# An antibody Fv against an SH3-like domain

The surface this antibody covers combines charged strands, several loops and a short helix, so it offers both polar partners and nonpolar patches. It belongs to an SH3-like domain-containing protein from Acetobacteraceae.

Target sequence: MRAGPGTRYPIEWTYQRRELPVEIIREFELWRRIRDMEGTEGWVHQSNLTGRRTFVVTGEERVLRRRPEENANVVARLKPGVLGRIRLCEAGQAWCEVQVGEHRGWLKRAEFFGAMPGEEVK

Starting heavy and light variable domains: VH: QVQLVQSGAEVKKPGSSVKVSCKASGYNPTYGFINWVRQAPGQGLEWMGRVHLRRGKTDYAEKFKKRVTITADKSTSTAYMELSSLRSEDTAVYYCARGNLNNQGLEYWGQGTLVTVSS VL: EIVLTQSPDFQSVTPKEKVTITCSANSAVSYVYWYQQKPDQSPKLWVHGKGQLASGVPSRFSGSGSGTDFTLTINSLEAEDAATYYCHHWSDNVSTFGGGTKVEIK

Predicted starting complex, target first:
């Protein structure tokens, strides 16, 4: 992550984990202004980004459920910092279908970082 | 769950400094930024700056940059805001606030700390 | 630096009538957050970016807008909605609040 759009700007911060989700908040040519899950902003070249939609569990231990319902059967319990893939978020729905390893289930948007409030992810 | 508890009210003389604390508790208390927002009597909200509790990274509003110092102690999950060269117009309630790590809206707020600057 | 200008500064509205609060940015922004604050209380996050209501916020509230112009709407004002409302935005690792809009019951 760099202070400005271009290789001539200094690197201010480097991520240590691959495929972490980020919000793209601005574009300039081949550069993207991103914001990470903790709110830190900076510039990255688009070649360092992938279109793969991922998420990270936030806050406390969360419950991955078989159905998008509060009382649905538990598939797994996920510790904060767990990384997975977003399979589907319907616009305006509170639950998204996600996958962590071989476990597939439903998790609330409020329980992870990787999708904007109300955002559709197909 | 997440709670932000601030230090008590203070009365200060012009020209002095004040240091307000904000202790975060709950799950992952050192994850993310603590923000400082002030509100003078009858006035709006002003964002002053923020500090990342774990990494110590700071960002400041230009208006306050020369007079405010925001620090973090990750061992106690506490952020501090120190405002120097106090004037009467610095009389305000000072809040700390934190976002939910899934978005940048300030979902959690401290109770506020009244700082009164008078001679 | 982004400047958020709220309008009006103040409005007094008959119960059950519609309230509209605007927030204008001096350059395009992706979205704004809205906060409600009552006297002697901490602000409360009220509407997320993209219009999602915070937990517990009545459905009579809605947020909309894009680019430079955003609105918070109360379709049918209730007595408990009398408060000051603020918009809020992040840019370049810093944030700004709008000046606030005080809503009172007429």
């Amino acid at each position: 992550m760099r202070a400005g759009p271009g290789t001539r700007y200094p690197i201010e911060w480097t991520y240590q984990r691959r495929e972490l989700p980020v919000e793209i908040i601005r574009e300039f040519e081949l550069w993207r202004r991103i914001r990470d899950m903790e709110g830190t902003e900076g510039w990255v070249h688009q070649s360092n980004l992938t279109g793969r939609r991922t998420f990270v569990v936030t806050g406390e231990e969360r419950v991955l459920r078989r159905r998008p319902e509060e009382n649905a059967n538990v598939v797994a319990r996920l510790k904060p910092g767990v990384l997975g893939r977003i399979r589907l978020c319907e616009a305006g729905q509170a639950w998204c279908e996600v996958q962590v390893g071989e476990h597939r289930g439903w998790l609330k948007r409020a329980e992870f970082f990787g999708a904007m409030p109300g955002e559709e992810v197909k | 769950q997440v709670q932000l508890v601030q230090s008590g009210a203070e009365v200060k003389k012009p020209g002095s400094s004040v240091k307000v604390s904000c202790k975060a508790s709950g799950y992952n208390p050192t994850y993310g930024f603590i923000n400082w927002v002030r509100q003078a009597p009858g006035q709006g909200l002003e964002w002053m700056g923020r500090v990342h509790l774990r990494r110590g990274k700071t960002d400041y509003a230009e208006k306050f940059k020369k007079r405010v110092t925001i620090t973090a102690d990750k061992s106690t999950s506490t952020a501090y805001m120190e405002l120097s060269s106090l004037r009467s117009e610095d009389t305000a309630v000072y809040y700390c606030a934190r976002g939910n790590l899934n978005n940048q809206g300030l979902e959690y707020w401290g109770q506020g700390t009244l700082v009164t600057v008078s001679s | 630096e982004i400047v958020l200008t709220q309008s009006p500064d103040f409005q007094s509205v008959t119960p059950k009538e519609k309230v509209t609060i605007t927030c204008s940015a001096n350059s395009a922004v992706s979205y704004v957050y809205w906060y409600q604050q009552k006297p002697d209380q901490s602000p409360k996050l009220w509407v997320h970016g993209k219009g999602q209501l915070a937990s517990g916020v009545p459905s009579r509230f809605s947020g909309s807008g894009s680019g430079t112009d955003f609105t918070l709407t109360i379709n049918s004002l209730e007595a408990e909605d009398a408060a000051t409302y603020y918009c809020h935005h992040w840019s370049d690792n810093v944030s700004t609040f709008g000046g606030g809009t005080k809503v009172e019951i007429k």

All structures and binding changes here are a computational model's predictions, not observations. Binder residues carry H: or L: for the heavy or light chain, and target residues have no prefix. Numbering runs sequentially along each chain rather than following an antibody scheme. Each variant is compared with the parent sequence, the best design up to that point.

## The light-chain loops

The L:Asp92Gly variant should bind less tightly than the parent sequence, here the starting design. The edit removes a carboxylate from CDR-L3 and gives the backbone more freedom. Neither design settles into a reliable pose, so contacts cannot explain the loss.

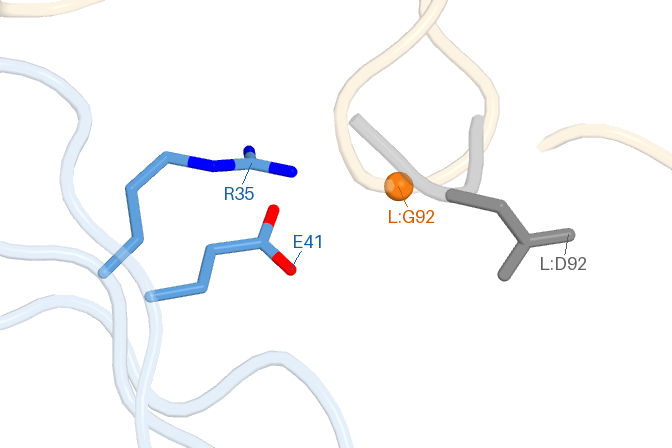
L:Asp92Gly near Arg35 and Glu41, with the old binder laid onto the new pose; close-ups show old side chains in gray, new ones in orange and target residues in blue. Each close-up shows one of several predicted models, with close polar atoms joined by dashes; the description keeps to bonds found in a majority of the models.

Predicted affinity after L:Lys50Tyr stands above that of the parent sequence. The complex now has a credible pose, with this CDR-L2 tyrosine resting against Met116. An aromatic ring plausibly suits the nonpolar methionine better than a charged lysine does. The edit is carried forward.

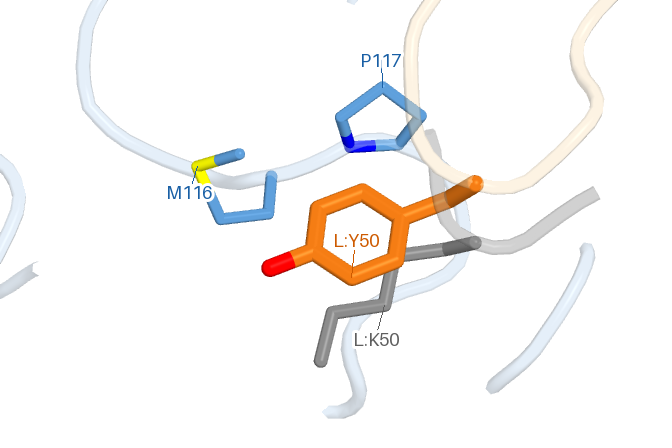
L:Lys50Tyr beside Met116 and Pro117.

The L:Tyr31Arg change is predicted to be neutral for binding. In CDR-L1, the tyrosine hydrogen-bonds to Glu23 and Arg35. Arginine forms a salt bridge with Glu23 but brings positive charge close to Arg35, while H:Gln104 gains hydrogen bonds to Arg35 and the Gly39 backbone. Gains and repulsion may cancel, and tyrosine stays.

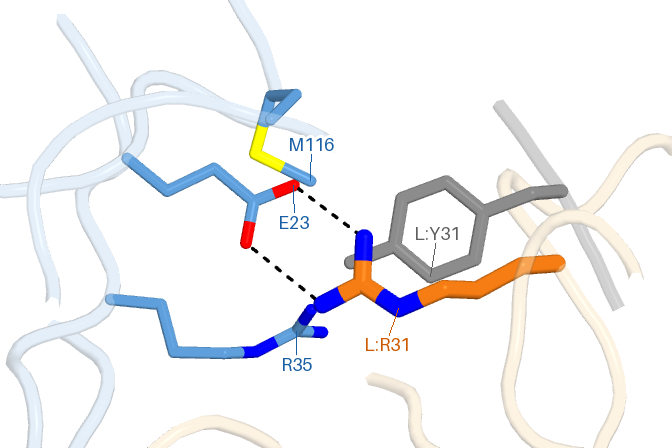
L:Tyr31Arg with Glu23, Arg35 and Met116.

Modelled binding is essentially unchanged in the L:Tyr50Phe variant. Both rings lie against Met116, which suggests that the ring matters and the hydroxyl adds little. The parent sequence keeps tyrosine.

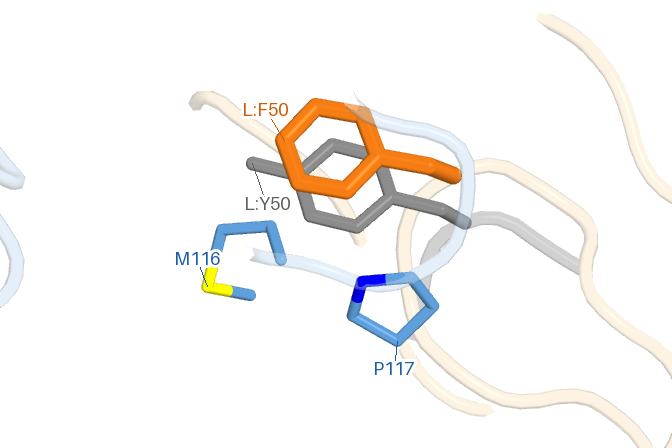
L:Tyr50Phe beside Met116 and Pro117.

## The heavy-chain loops and neighboring CDR-L3

The H:Asn102Ser variant should bind about as well as the parent sequence. This CDR-H3 asparagine hydrogen-bonds to Thr58 and the Ala110 backbone, whereas the shorter serine only grazes Thr58, Phe112 and Phe113. New packing between H:Gln104 and Gly39 may compensate. The edit is not adopted here.

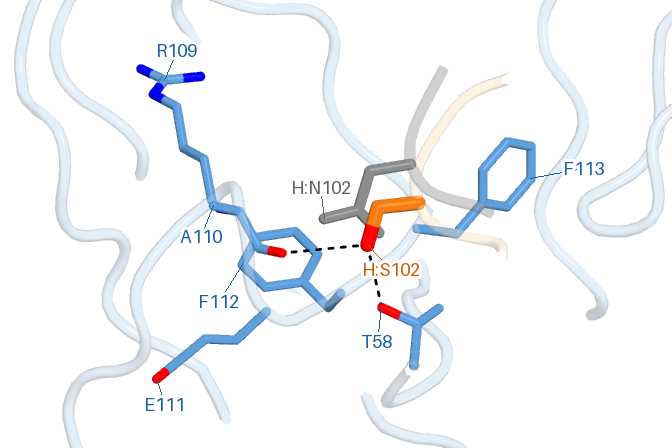
H:Asn102Ser with Thr58 and the stretch from Arg109 to Phe113.

Computed affinity after H:Tyr27Ser + H:Gly32Asn + L:Trp90Gln falls below that of the parent sequence. Beforehand, H:Tyr27 lies against Gly59 and Pro80, the H:Gly32 backbone hydrogen-bonds to Glu38, and L:Trp90 brushes Arg35 and Glu41. Afterward the pose is too uncertain to read. Losing aromatic surface or glycine's flexibility could contribute, but no single edit can be blamed.

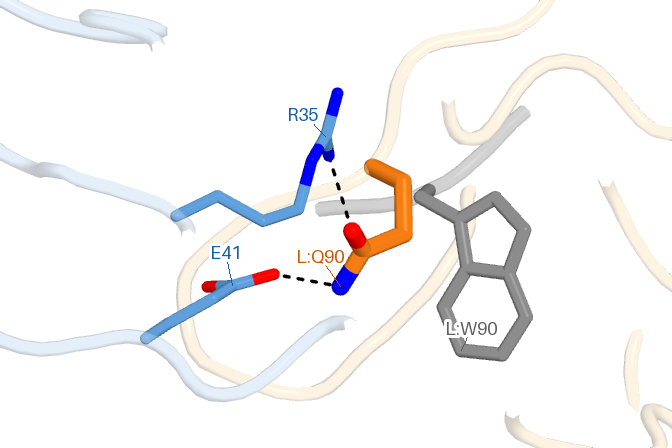
L:Trp90Gln near Arg35 and Glu41.

The H:Gly99Arg change is expected to help binding. Glycine at this CDR-H3 position makes no lasting target contact, while arginine hydrogen-bonds to the Glu38 backbone. Its neighbors adjust too: H:Gln104 bonds to the Met37 backbone, and H:Asn102 trades its bond to the Ala110 backbone for those of Arg109 and Phe112. The gain may come from a better-seated loop as a whole. This becomes the parent sequence.

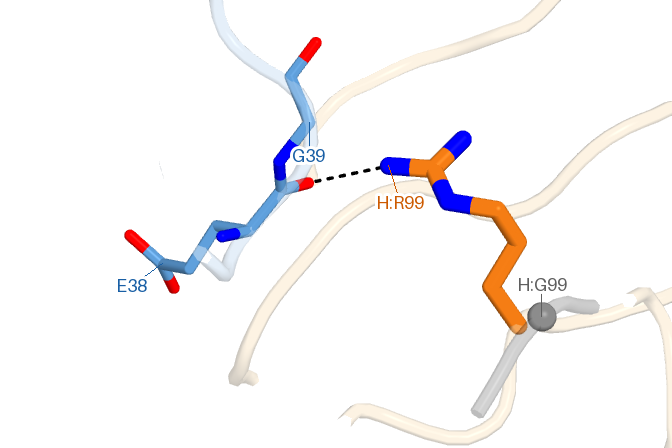
H:Gly99Arg beside Glu38 and Gly39.

Predicted binding improves in the H:Tyr31Arg + H:Asn102Ser + L:Ser95Gly variant. In CDR-H1, arginine preserves the tyrosine's packing against Met37 and Glu38 and adds a salt bridge to Glu38. H:Ser102 now hydrogen-bonds to Thr58 and the backbones of Ala110 and Phe112, giving up the asparagine's bond to Arg109. L:95 makes no persistent contact in either form. The salt bridge is a tempting explanation, especially as serine alone was neutral in an earlier parent sequence, but it is not tested separately. All three edits are carried forward.

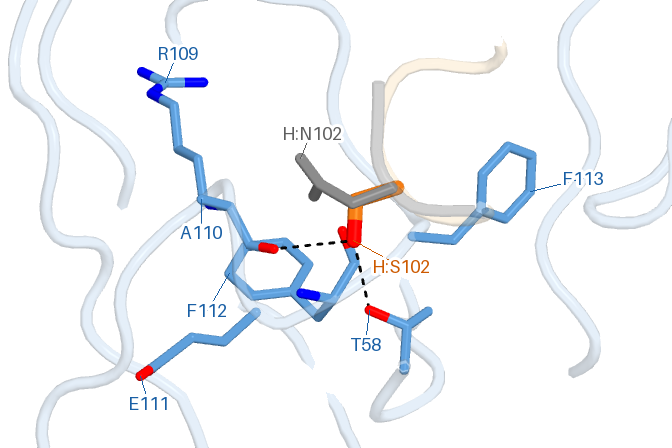
H:Asn102Ser with Thr58, Arg109, Ala110, Glu111, Phe112 and Phe113.

## Around Met37, Glu38 and Thr58

The H:Gly32His variant should match the parent sequence in binding. Glycine now only skims Glu38, and histidine finds no stable partner on the target. H:Arg31 loses its packing against Met37 and Glu38, while H:Arg55 gains a hydrogen bond to Thr40 and L:His48 meets Pro117. These shifts seem to balance, and glycine remains.

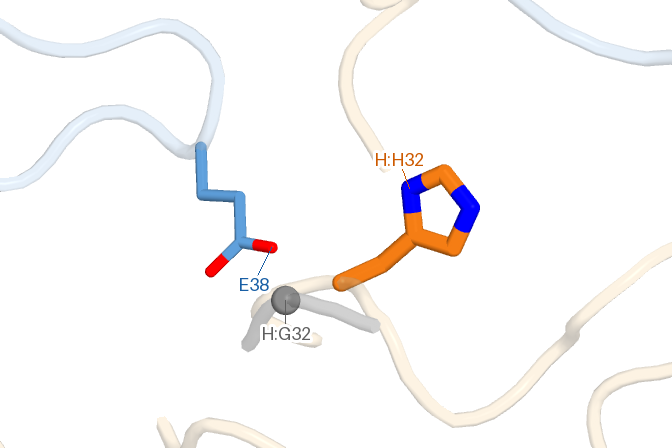
H:Gly32His near Glu38.

Modelled affinity after H:Leu101Tyr + L:Asp92Ile is lower than that of the parent sequence. The CDR-H3 leucine nestles against Met37, Glu38 and Thr58, and tyrosine keeps only Met37 and Thr58. L:Asp92 forms salt bridges with Arg26 and Arg33 and a backbone hydrogen bond to Glu41, despite lying near that residue's negative charge. Isoleucine merely leans on the arginines, and L:Tyr31 also loses its bond to Arg35. Removing the acid from a basic patch looks costly, though either edit could be responsible.

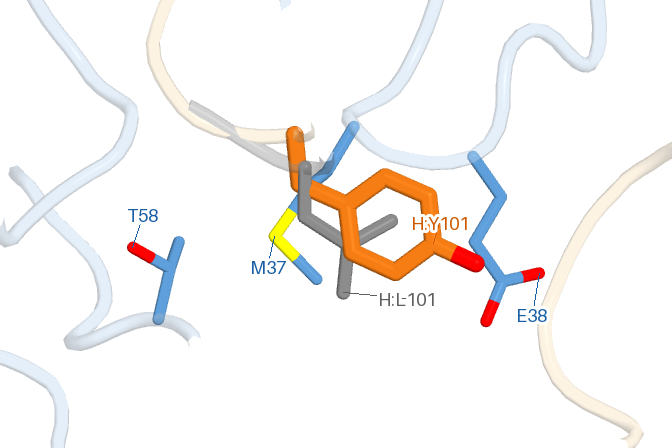
H:Leu101Tyr with Met37, Glu38 and Thr58.

The H:Leu101Ile change is predicted to hurt binding. Isoleucine retains Met37 and Thr58 and reaches Phe113 but, like tyrosine, loses Glu38. L:Tyr31 also slips off Met116, and a new salt bridge from H:Arg55 to Glu38 evidently does not make up the difference. Since leucine and isoleucine are isomers, shape probably matters here beyond hydrophobicity. Leucine stays.

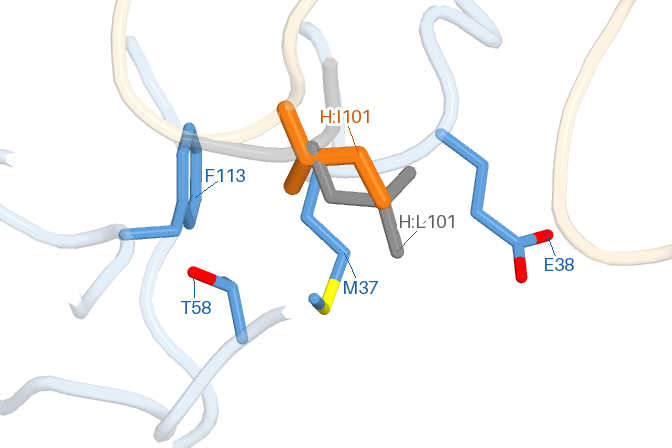
H:Leu101Ile with Met37, Glu38, Thr58 and Phe113.

## The Gly59 loop and the Arg35 strand

The H:Tyr27Ile + L:Trp90Tyr variant shows improved binding in the model. In CDR-H1, isoleucine lies against Gly59 and Glu60, where tyrosine met Gly59 and Pro80. In CDR-L3, tryptophan offers Arg35 only a backbone hydrogen bond. Tyrosine keeps it and adds both packing and side-chain hydrogen bonding. H:Arg99 also no longer sits close to the like charge of Arg35. This comparison cannot divide the credit, and both edits are kept.

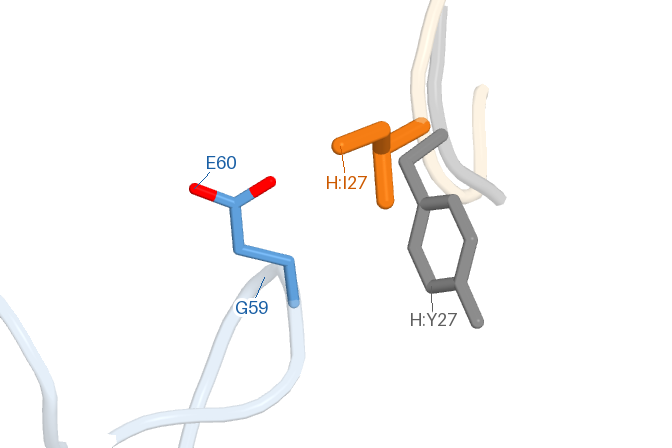
H:Tyr27Ile beside Gly59 and Glu60, with the old binder laid onto the new pose.

The L:Tyr33His variant should bind far less tightly than the parent sequence. Neither side chain at this CDR-L1 position holds a steady target contact, so direct contacts do not explain the drop. However, L:Tyr90 stops packing against Arg35, L:Asp92 loses its salt bridge to Arg33, and H:Arg99 approaches Arg35. L:Tyr33, which is retained, may brace the loops that do the binding.

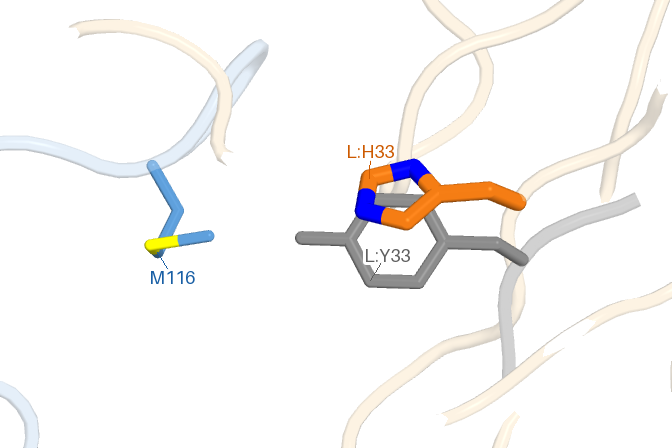
L:Tyr33His shown with Met116.

Predicted affinity after L:Tyr90Trp stands below that of the parent sequence. This reversal isolates one edit of the earlier pair. Tryptophan keeps only the backbone bond to Arg35, and H:Arg99 again comes near that positive charge. Tyrosine therefore contributes in its own right, probably because its smaller ring and hydroxyl suit Arg35. Whether H:Ile27 also helps remains open.

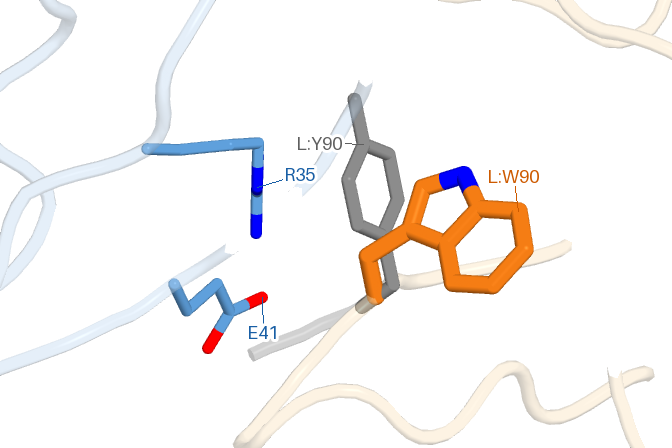
L:Tyr90Trp with Arg35 and Glu41.

## The whole interface

The best design overall is the H:Tyr27Ile + L:Trp90Tyr variant, which also carries H:Tyr31Arg, H:Gly99Arg, H:Asn102Ser, L:Lys50Tyr and L:Ser95Gly. It is predicted to bind far better than the starting design, and its modelled interface is well defined.

Final sequences: VH: QVQLVQSGAEVKKPGSSVKVSCKASGINPTRGFINWVRQAPGQGLEWMGRVHLRRGKTDYAEKFKKRVTITADKSTSTAYMELSSLRSEDTAVYYCARRNLSNQGLEYWGQGTLVTVSS VL: EIVLTQSPDFQSVTPKEKVTITCSANSAVSYVYWYQQKPDQSPKLWVHGYGQLASGVPSRFSGSGSGTDFTLTINSLEAEDAATYYCHHYSDNVGTFGGGTKVEIK

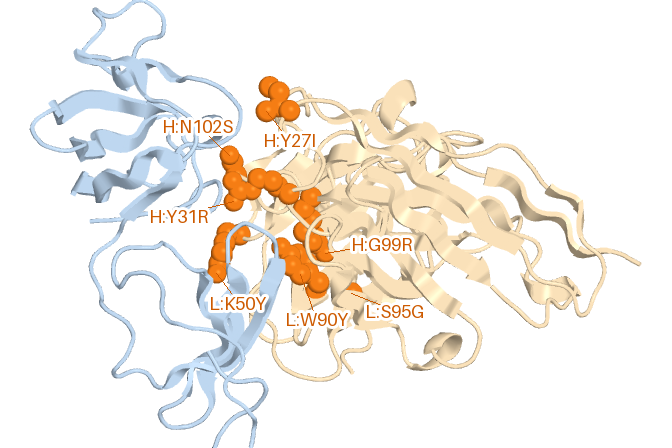
The whole final complex, with the target in pale blue, the binder in pale orange and side chains that differ from the start as orange spheres.

Around the target's Glu38, the predictions favor positive charge and hydrogen-bonding partners, supplied by H:Arg31, H:Arg54 and H:His52. They prefer arginine to glycine at H:99, although it has no steady target contact in the final model. Leucine at H:101 covers Met37 and Thr58, and a small polar residue at H:102 reaches Thr58 and the backbone of Ala110 and Phe112.

On the light-chain side, they favor an aromatic ring at L:50 against Met116, tyrosine at L:90 against Arg35, and an acid at L:92 facing Arg26 and Arg33. At L:31, tyrosine serves both Glu23 and Arg35, and arginine offers no predicted advantage.

They argue against lysine at L:50, isoleucine at H:101, tryptophan at L:90 and removing the L:92 carboxylate. Most strongly, they disfavor histidine in place of L:Tyr33, a residue that appears to support the interface without steadily touching the target.